# Mutating a minibinder against a Sphingomonadales nuclear transport factor 2 family protein

The target was a nuclear transport factor 2 family protein from Sphingomonadales.

Target sequence: MSDIAAQLERLENIHALTRLINSYHQTADRFDWDGWAEHFTDDATFYFEHGFGEMTGREGIKEICKSSMDPFYDLMQHIMVNLDFEITGPATATGRANLIFTAVFDTEKRDNFYQAGGIYRWDFSKTDKGWLIANAYLDFVWNNGNDTDGVFE

Starting binder: NMRERLKAFARENLRAAELDVSDEEIARIVESAPLGMLREVGVTVAFISVDVKAGRLTKDEAYAQLEELLRAAEAAGQ

Predicted starting complex, target first:
């Protein structure tokens, strides 16, 4: 592979991983859990430190994450910054980002919200369907507000 | 409201695992739990459903865990 062709392939992979993570957050913010779950490999894992622990399998990850959010929030906003990806092999990559998550309990009271910060890490696999998340890890860093009790609790 | 949404989600999860749990029993769990326990209720019911569907948990074990959740919710709500 020419030096230019190899550089282009690397840039295309980084761009594809960026689009994957953007789509991952956009589907969650729309409460599109089927679309969100399609970002994972079939046998993916997701570990949420200081939360529900380890979830296994695309369908299990979907159902547990949906159940942790849908009953409680009218609106969500995931903001990912400091995205950093590393191609580690022909079909493997890793990534990290800083998360700021905001959730509104009631659209009629938008100034009553829960906010949390965290650090994502991902392992990616390149499949015949493109890059997908094989493992996700979310490390809780900080929060402001209550995530189910409202501001008055 | 949050409790009504949670009841609906709990029913959906339990039905997906073919667990025979009445609306009255679901309501007892959700209405007994204090606000600070509601996420735990939702996540626990989801884990039970996922584990039953995956064959990691029998239906009898699932019913035992749901009874345990109800007792914990009632104790925490007192």

All structures and outcomes here come from a prediction model, and real binding may differ.

## 1. Arg39 to Pro

Mutating Arg39 to Pro, in the binder's third helix, gave a mutant that underperformed the starting design by a wide margin in silico. The arginine had formed a salt bridge with target Asp147, hydrogen bonded to Tyr73 and the Ser68 backbone, and rested against Phe72. Proline kept only the Phe72 contact. It cannot donate hydrogen bonds and tends to distort helices, so both effects probably hurt. The starting design remained the template, the best design so far and the basis for the next mutant.

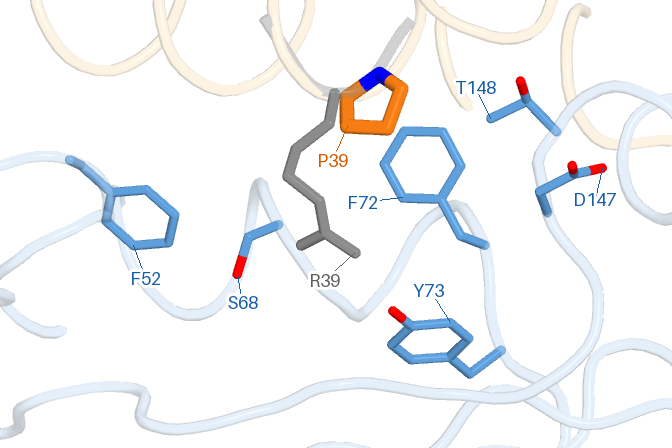
Arg39 to Pro near target Ser68, Phe72, Tyr73 and Asp147, with the old side chain in gray, the new one in orange and target residues in blue. Throughout, dashed lines are the polar contacts of just the one model drawn; only those that persist from model to model count as bonds in the text.

## 2. Arg39 to Phe

With Arg39 changed to Phe, the mutant was disfavored by the calculation. The ring lay against target Phe52 and Ser68, but the arginine's salt bridge and hydrogen bonds were gone, as was the hydrogen bond from binder Asn13 to target Ser67. Phenylalanine fits a helix more easily than proline, which may explain the smaller penalty, but its packing apparently could not replace the polar interactions.

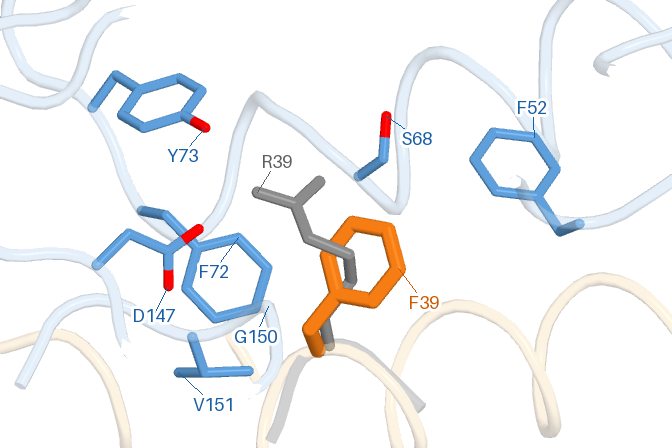
Arg39 to Phe, shown with target Phe52, Ser68, Phe72 and Asp147.

## 3. Leu38 to Phe

Leu38 to Phe, one position earlier in the same helix, underperformed the template in silico. Leucine had only grazed target Phe72, whereas the new ring sat firmly against it. Aromatic rings often pair well, so the contacts did not explain the decline.

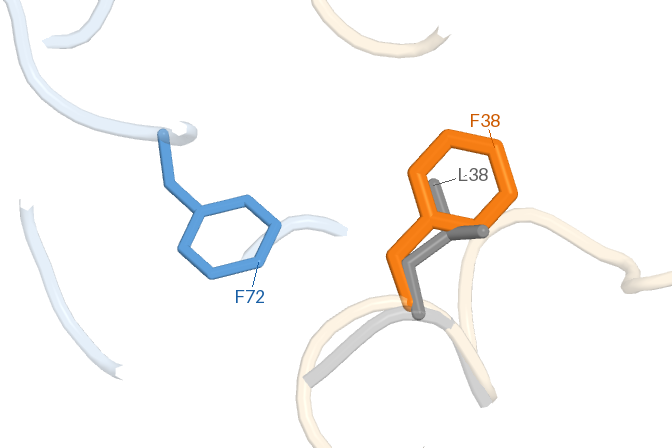
Leu38 to Phe beside target Phe72.

## 4. Arg5 to Lys and Ala46 to Ser

The calculation disfavored the combination of Arg5 to Lys and Ala46 to Ser. In the binder's first helix, Lys5 still leaned on target Pro71 but lost arginine's salt bridge to Asp74, despite having the same charge. In the third helix, Ser46 kept alanine's contact with target Ile64, placing a hydroxyl beside a hydrophobic side chain. Binder Asn13 also lost its hydrogen bond. Either mutation could have been responsible.

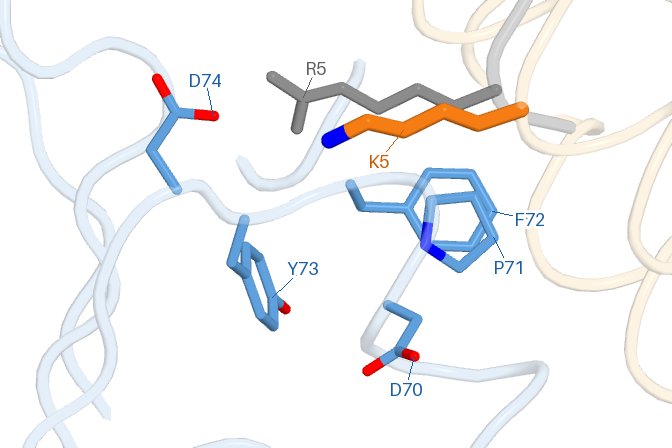
Arg5 to Lys, with target Pro71 and Asp74 nearby.

## 5. Phe47 to Asp

Phe47 to Asp was strongly disfavored by the calculation. From the third helix, the phenylalanine had nestled against target Phe52, Met55 and Ile64, a hydrophobic patch assembled from a loop, a strand and a helix. Aspartate only brushed Ile64. A short, charged side chain probably left this patch poorly covered and was itself costly to shield from water.

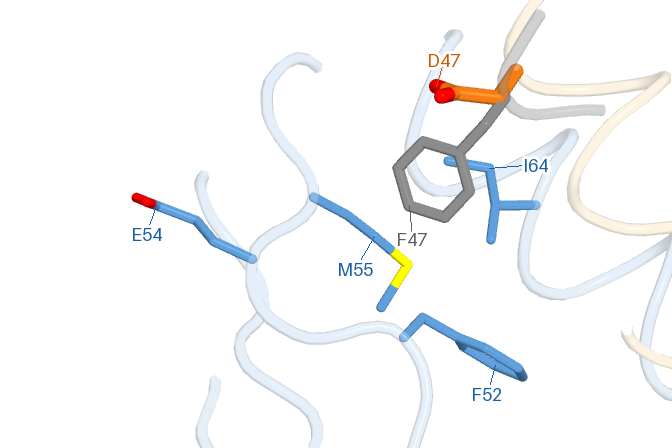
Phe47 to Asp facing target Phe52, Met55 and Ile64.

## 6. Gly36 to Arg and Ala46 to Phe

The mutant carrying Gly36 to Arg and Ala46 to Phe underperformed heavily in silico. In the template, Gly36 lay at the edge of target Thr148 and Asp149, and Ala46 sat against Ile64. The model could not place the mutant reliably, so its contacts were unknown. Both mutations added considerable bulk to the third helix, making crowding plausible at either site.

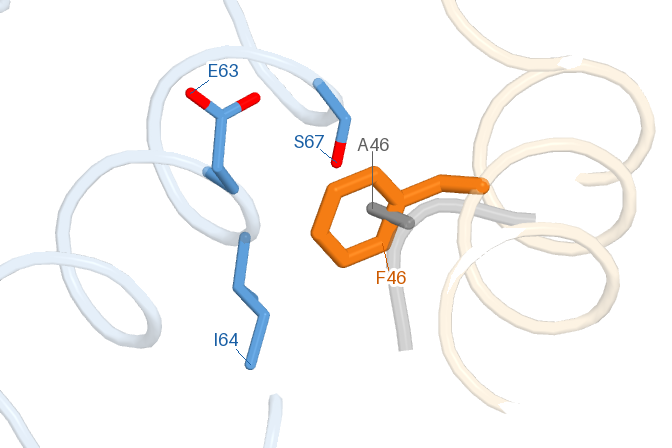
Ala46 to Phe, shown with target Glu63, Ile64 and Ser67.

## 7. Arg5 to Met and Arg39 to Leu

Together, Arg5 to Met and Arg39 to Leu left the binder far less favored by the calculation. No trustworthy binding arrangement emerged. The arginines had paired with target Asp74 and Asp147, respectively, and neither hydrophobic replacement could form a salt bridge. Losing those pairings was a likely cause, although their separate costs could not be determined.

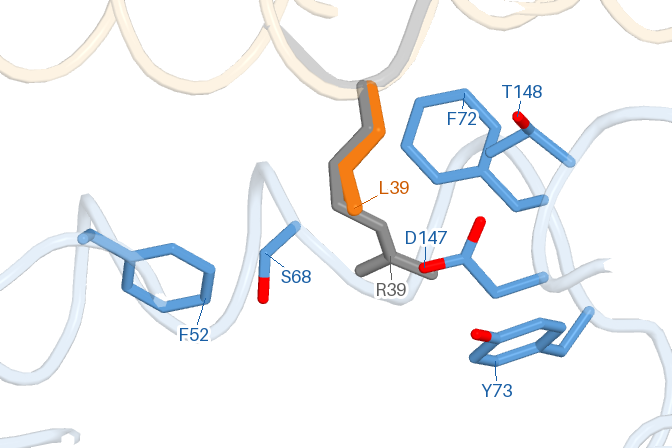
Arg39 to Leu, with the mutant overlaid on the template's pose near target Ser68, Phe72, Tyr73 and Asp147.

## 8. Val43 to Ala and Ala46 to Ser

Combining Val43 to Ala with Ala46 to Ser produced a mutant that greatly underperformed in silico. Its position on the target was also uncertain. Val43 had filled space against target Phe52 and Ser68, and Ala46 had met Ile64. Shrinking one and making the other polar may have eroded the hydrophobic face of the third helix, but neither was tested alone.

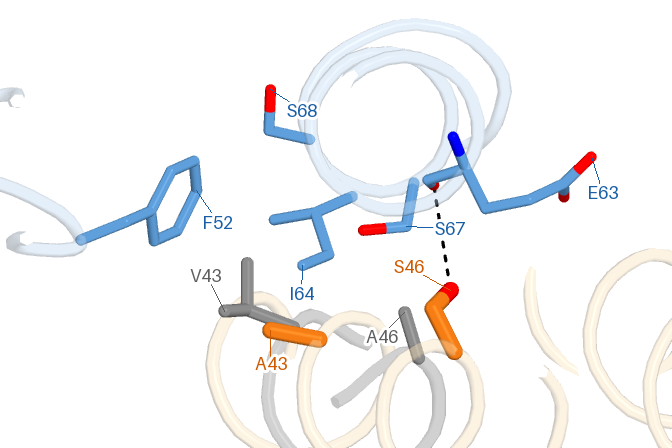
Val43 to Ala and Ala46 to Ser, opposite target Phe52, Ile64 and Ser68.

## 9. Met2 to Ser and Arg39 to Trp

The calculation strongly disfavored Met2 to Ser paired with Arg39 to Trp. Met2, at the start of the first helix, had reached target Phe72 and Thr148, while serine only skimmed Pro71. Trp39 touched Phe52 and Phe72 and hydrogen bonded to Asp147 and the Ser68 backbone, yet it could not supply a salt bridge. The binder also shifted on the target. Tryptophan's extensive contacts evidently did not make up for what the double mutant had lost.

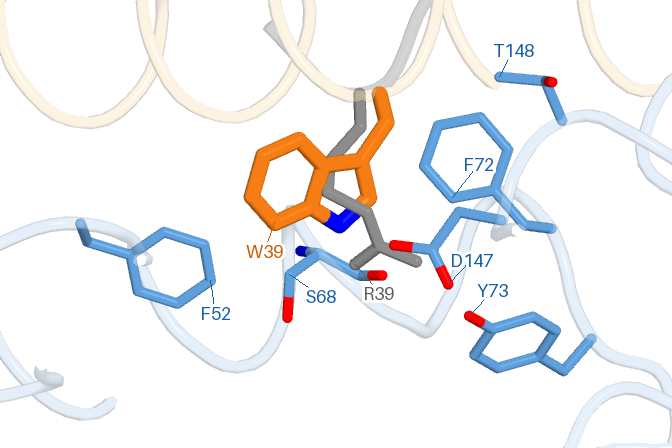
Arg39 to Trp among target Phe52, Ser68, Phe72 and Asp147.

## 10. Lys53 to Arg

Lys53 to Arg performed about as well as the template in silico and was not kept. Toward the end of the third helix, lysine had made glancing contact with target Glu63. Arginine approached both Glu59 and Glu63 but formed no salt bridge, suggesting that this position was too peripheral for the swap to matter.

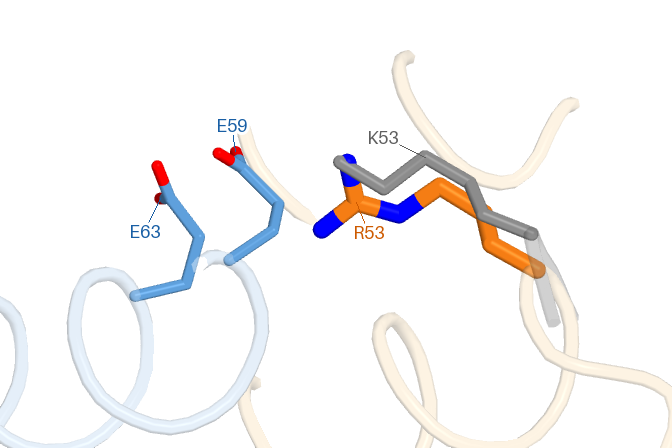
Lys53 to Arg near target Glu59 and Glu63.

## 11. Arg5 to Ile and Val43 to Ile

A mutant with Arg5 to Ile and Val43 to Ile underperformed in silico. Ile5 retained the contact with target Pro71 but gave up the Asp74 salt bridge, and the larger Ile43 met the same Phe52 and Ser68 as valine. Binder Met2 lost touch with target Thr148, and binder Leu6 with Pro71. A loosened first helix would fit these changes, though a penalty from Ile43 could not be excluded.

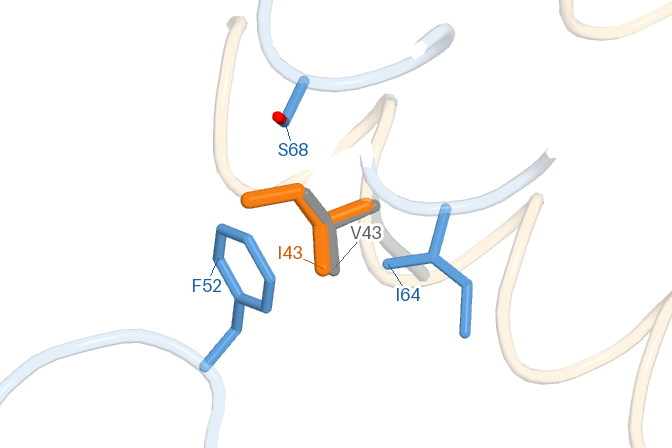
Val43 to Ile, shown with target Phe52, Ile64 and Ser68.

## 12. Phe47 to Leu

Replacing Phe47 with Leu was heavily disfavored by the calculation. Leucine held on to target Ile64 but did not reach Phe52 or Met55, and neighboring binder Ala46 lost its own contact with Ile64. Taken with the aspartate mutant, this suggested that hydrophobicity alone was insufficient and that the patch needed the breadth of a ring.

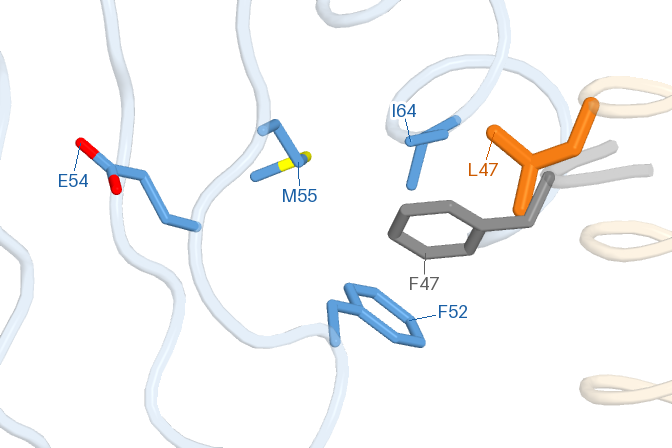
Phe47 to Leu facing target Phe52, Met55 and Ile64.

## 13. Glu12 to Leu

Glu12 to Leu was neither favored nor disfavored by the calculation, so the starting design was still the template. This first-helix glutamate had only a marginal contact with target Lys66, and leucine had no consistent partner. The opposite charges had apparently contributed little.

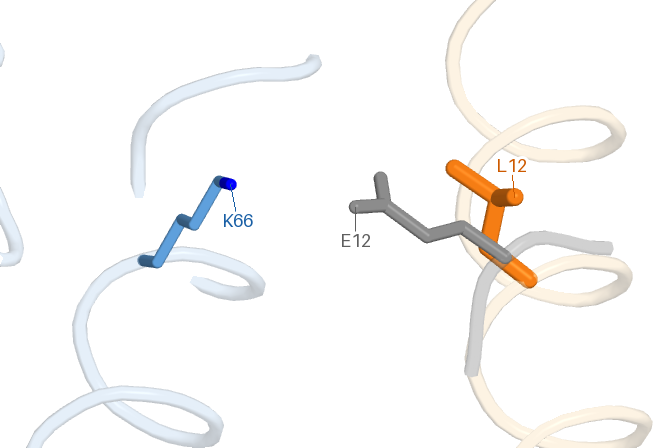
Glu12 to Leu near target Lys66.

## 14. Phe9 to Met and Asn13 to Val

The mutant with Phe9 to Met and Asn13 to Val outperformed the template in silico and replaced it. Both positions lay in the first helix, facing a largely polar stretch of target helix. Phe9 had rested against target Lys66, Asp70 and Pro71, whereas Met9 settled against Ser67 and Pro71. Val13 gave up asparagine's hydrogen bond to Ser67 and only lightly touched that residue and Glu63. Flexible methionine may have fitted better than a rigid ring, but the contacts offered no clear explanation, and neither mutation could be credited alone.

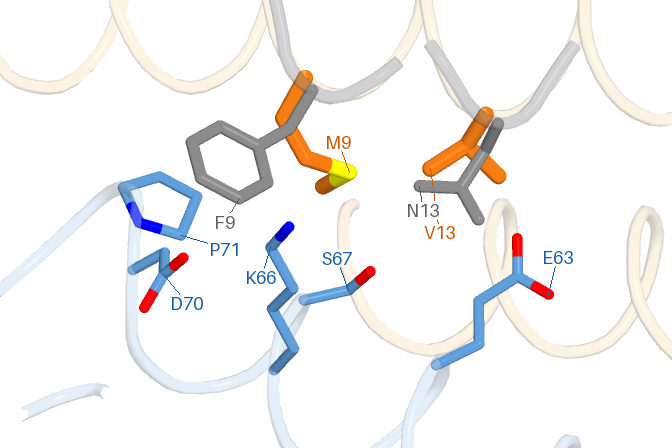
Phe9 to Met and Asn13 to Val along target Glu63, Lys66, Ser67, Asp70 and Pro71.

## 15. Met2 to Glu and Arg39 to Val

Against the new template, Met2 to Glu with Arg39 to Val underperformed severely in silico. Here Met2 had lain against target Phe72, Phe105 and Thr148, while glutamate only grazed Pro71 and Phe72. Val39 kept the Phe72 contact but lost arginine's hydrogen bond to the Ser68 backbone. A charge beside aromatic rings and a short nonpolar residue at position 39 were both plausible liabilities.

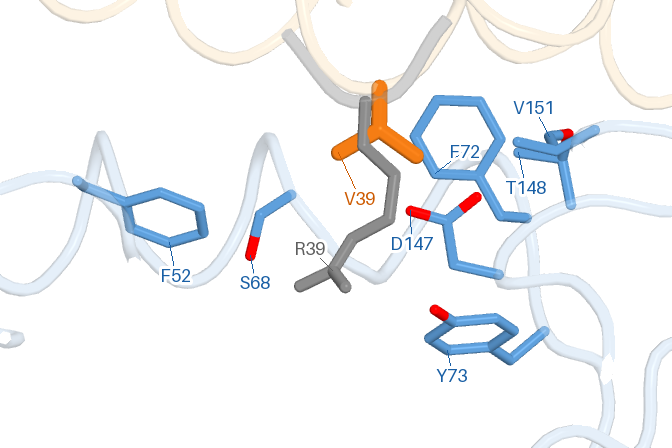
Arg39 to Val, shown with target Ser68, Phe72, Tyr73 and Asp147.

## 16. Met9 to Arg

Met9 to Arg was favored by the calculation and became the template, with Val13 retained. Arginine preserved methionine's contacts with target Ser67 and Pro71, and added a salt bridge to Glu63 and hydrogen bonds to Ser67 and the Glu63 backbone. It also lay against Lys66, where any repulsion between like charges was apparently outweighed. Elsewhere, binder loop residue Arg56 gained a hydrogen bond to target Thr56, while binder Val50 lost contact with Glu63. A long stem with a charged tip probably suited this surface because it could both pack and satisfy polar groups.

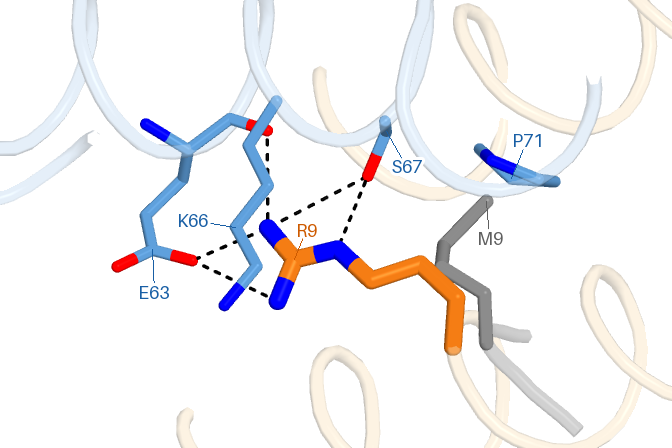
Met9 to Arg among target Glu63, Lys66, Ser67 and Pro71.

## 17. Leu35 to Glu and Ala46 to Ser

The calculation disfavored Leu35 to Glu combined with Ala46 to Ser. Early in the third helix, Leu35 had rested against target Thr148 and Asp149 and made a backbone hydrogen bond to Thr148. Glutamate only brushed these loop residues. Ser46 stayed against target Ile64 and gained a hydrogen bond to Ser67, while binder Arg56 lost its bond to Thr56. This mutant alone could not show which mutation mattered.

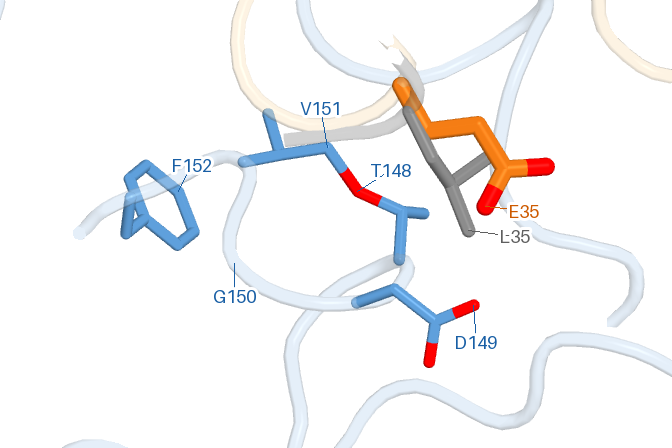
Leu35 to Glu beside target Thr148 and Asp149.

## 18. Leu35 to Glu

On its own, Leu35 to Glu roughly matched the template in silico and was not carried forward. Glutamate again lost leucine's packing and backbone hydrogen bond, keeping only a faint contact with target Thr148, so those interactions appeared dispensable. That pointed to Ala46 to Ser as the likely problem in the previous mutant, perhaps because serine is more polar and less suited to a helix than alanine.

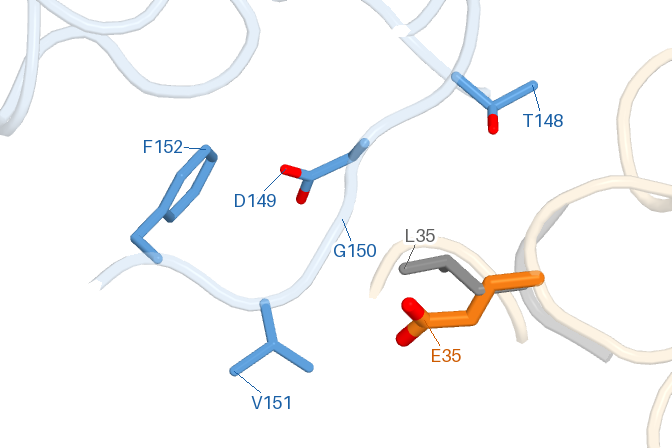
Leu35 to Glu, shown with target loop residues Thr148 through Phe152.

## The resulting design and what the target wants

The best design was mutant 16, which differed from the start by Phe9 to Arg and Asn13 to Val. It far outperformed the starting design in silico, and its interface was predicted with confidence.

Final binder: NMRERLKARAREVLRAAELDVSDEEIARIVESAPLGMLREVGVTVAFISVDVKAGRLTKDEAYAQLEELLRAAEAAGQ

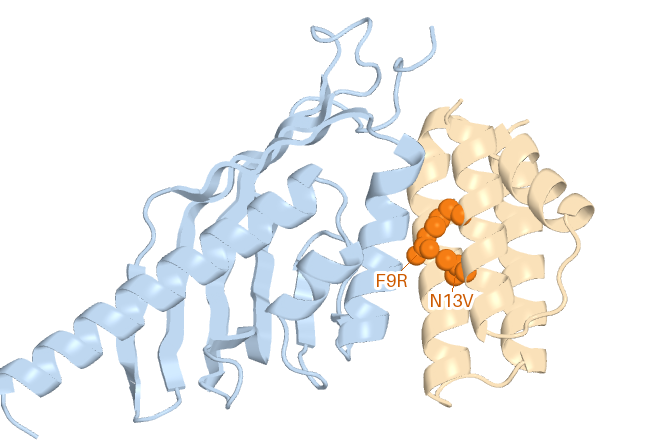
The final complex, with the target in pale blue, the binder in pale orange and the side chains that differ from the start as orange spheres.

On the binder's third helix, the predictions favored Phe47 spanning target Phe52, Met55 and Ile64, and Arg39 beside target Phe72 and Asp147. Every mutant that replaced either residue underperformed. They also favored keeping the compact, nonpolar Val43 and Ala46 against target Phe52 and Ile64, although those positions were changed only in pairs of mutations.

On the first helix, the predictions favored Arg9, tested alongside Val13, reaching target Glu63 and Ser67. Evidence from double mutants also supported keeping Arg5 for target Asp74 and a hydrophobic Met2 for target Phe72. Binder positions 12, 35 and 53 tolerated the substitutions tried.

The changes to avoid, according to the predictions, were a smaller or charged residue at binder position 47, proline or hydrophobic replacements for Arg39, phenylalanine at position 38 and probably serine at position 46. Overall, the calculation favored a binder that covered the target's hydrophobic patch closely and met the acidic residues around the site with long, well-placed arginines.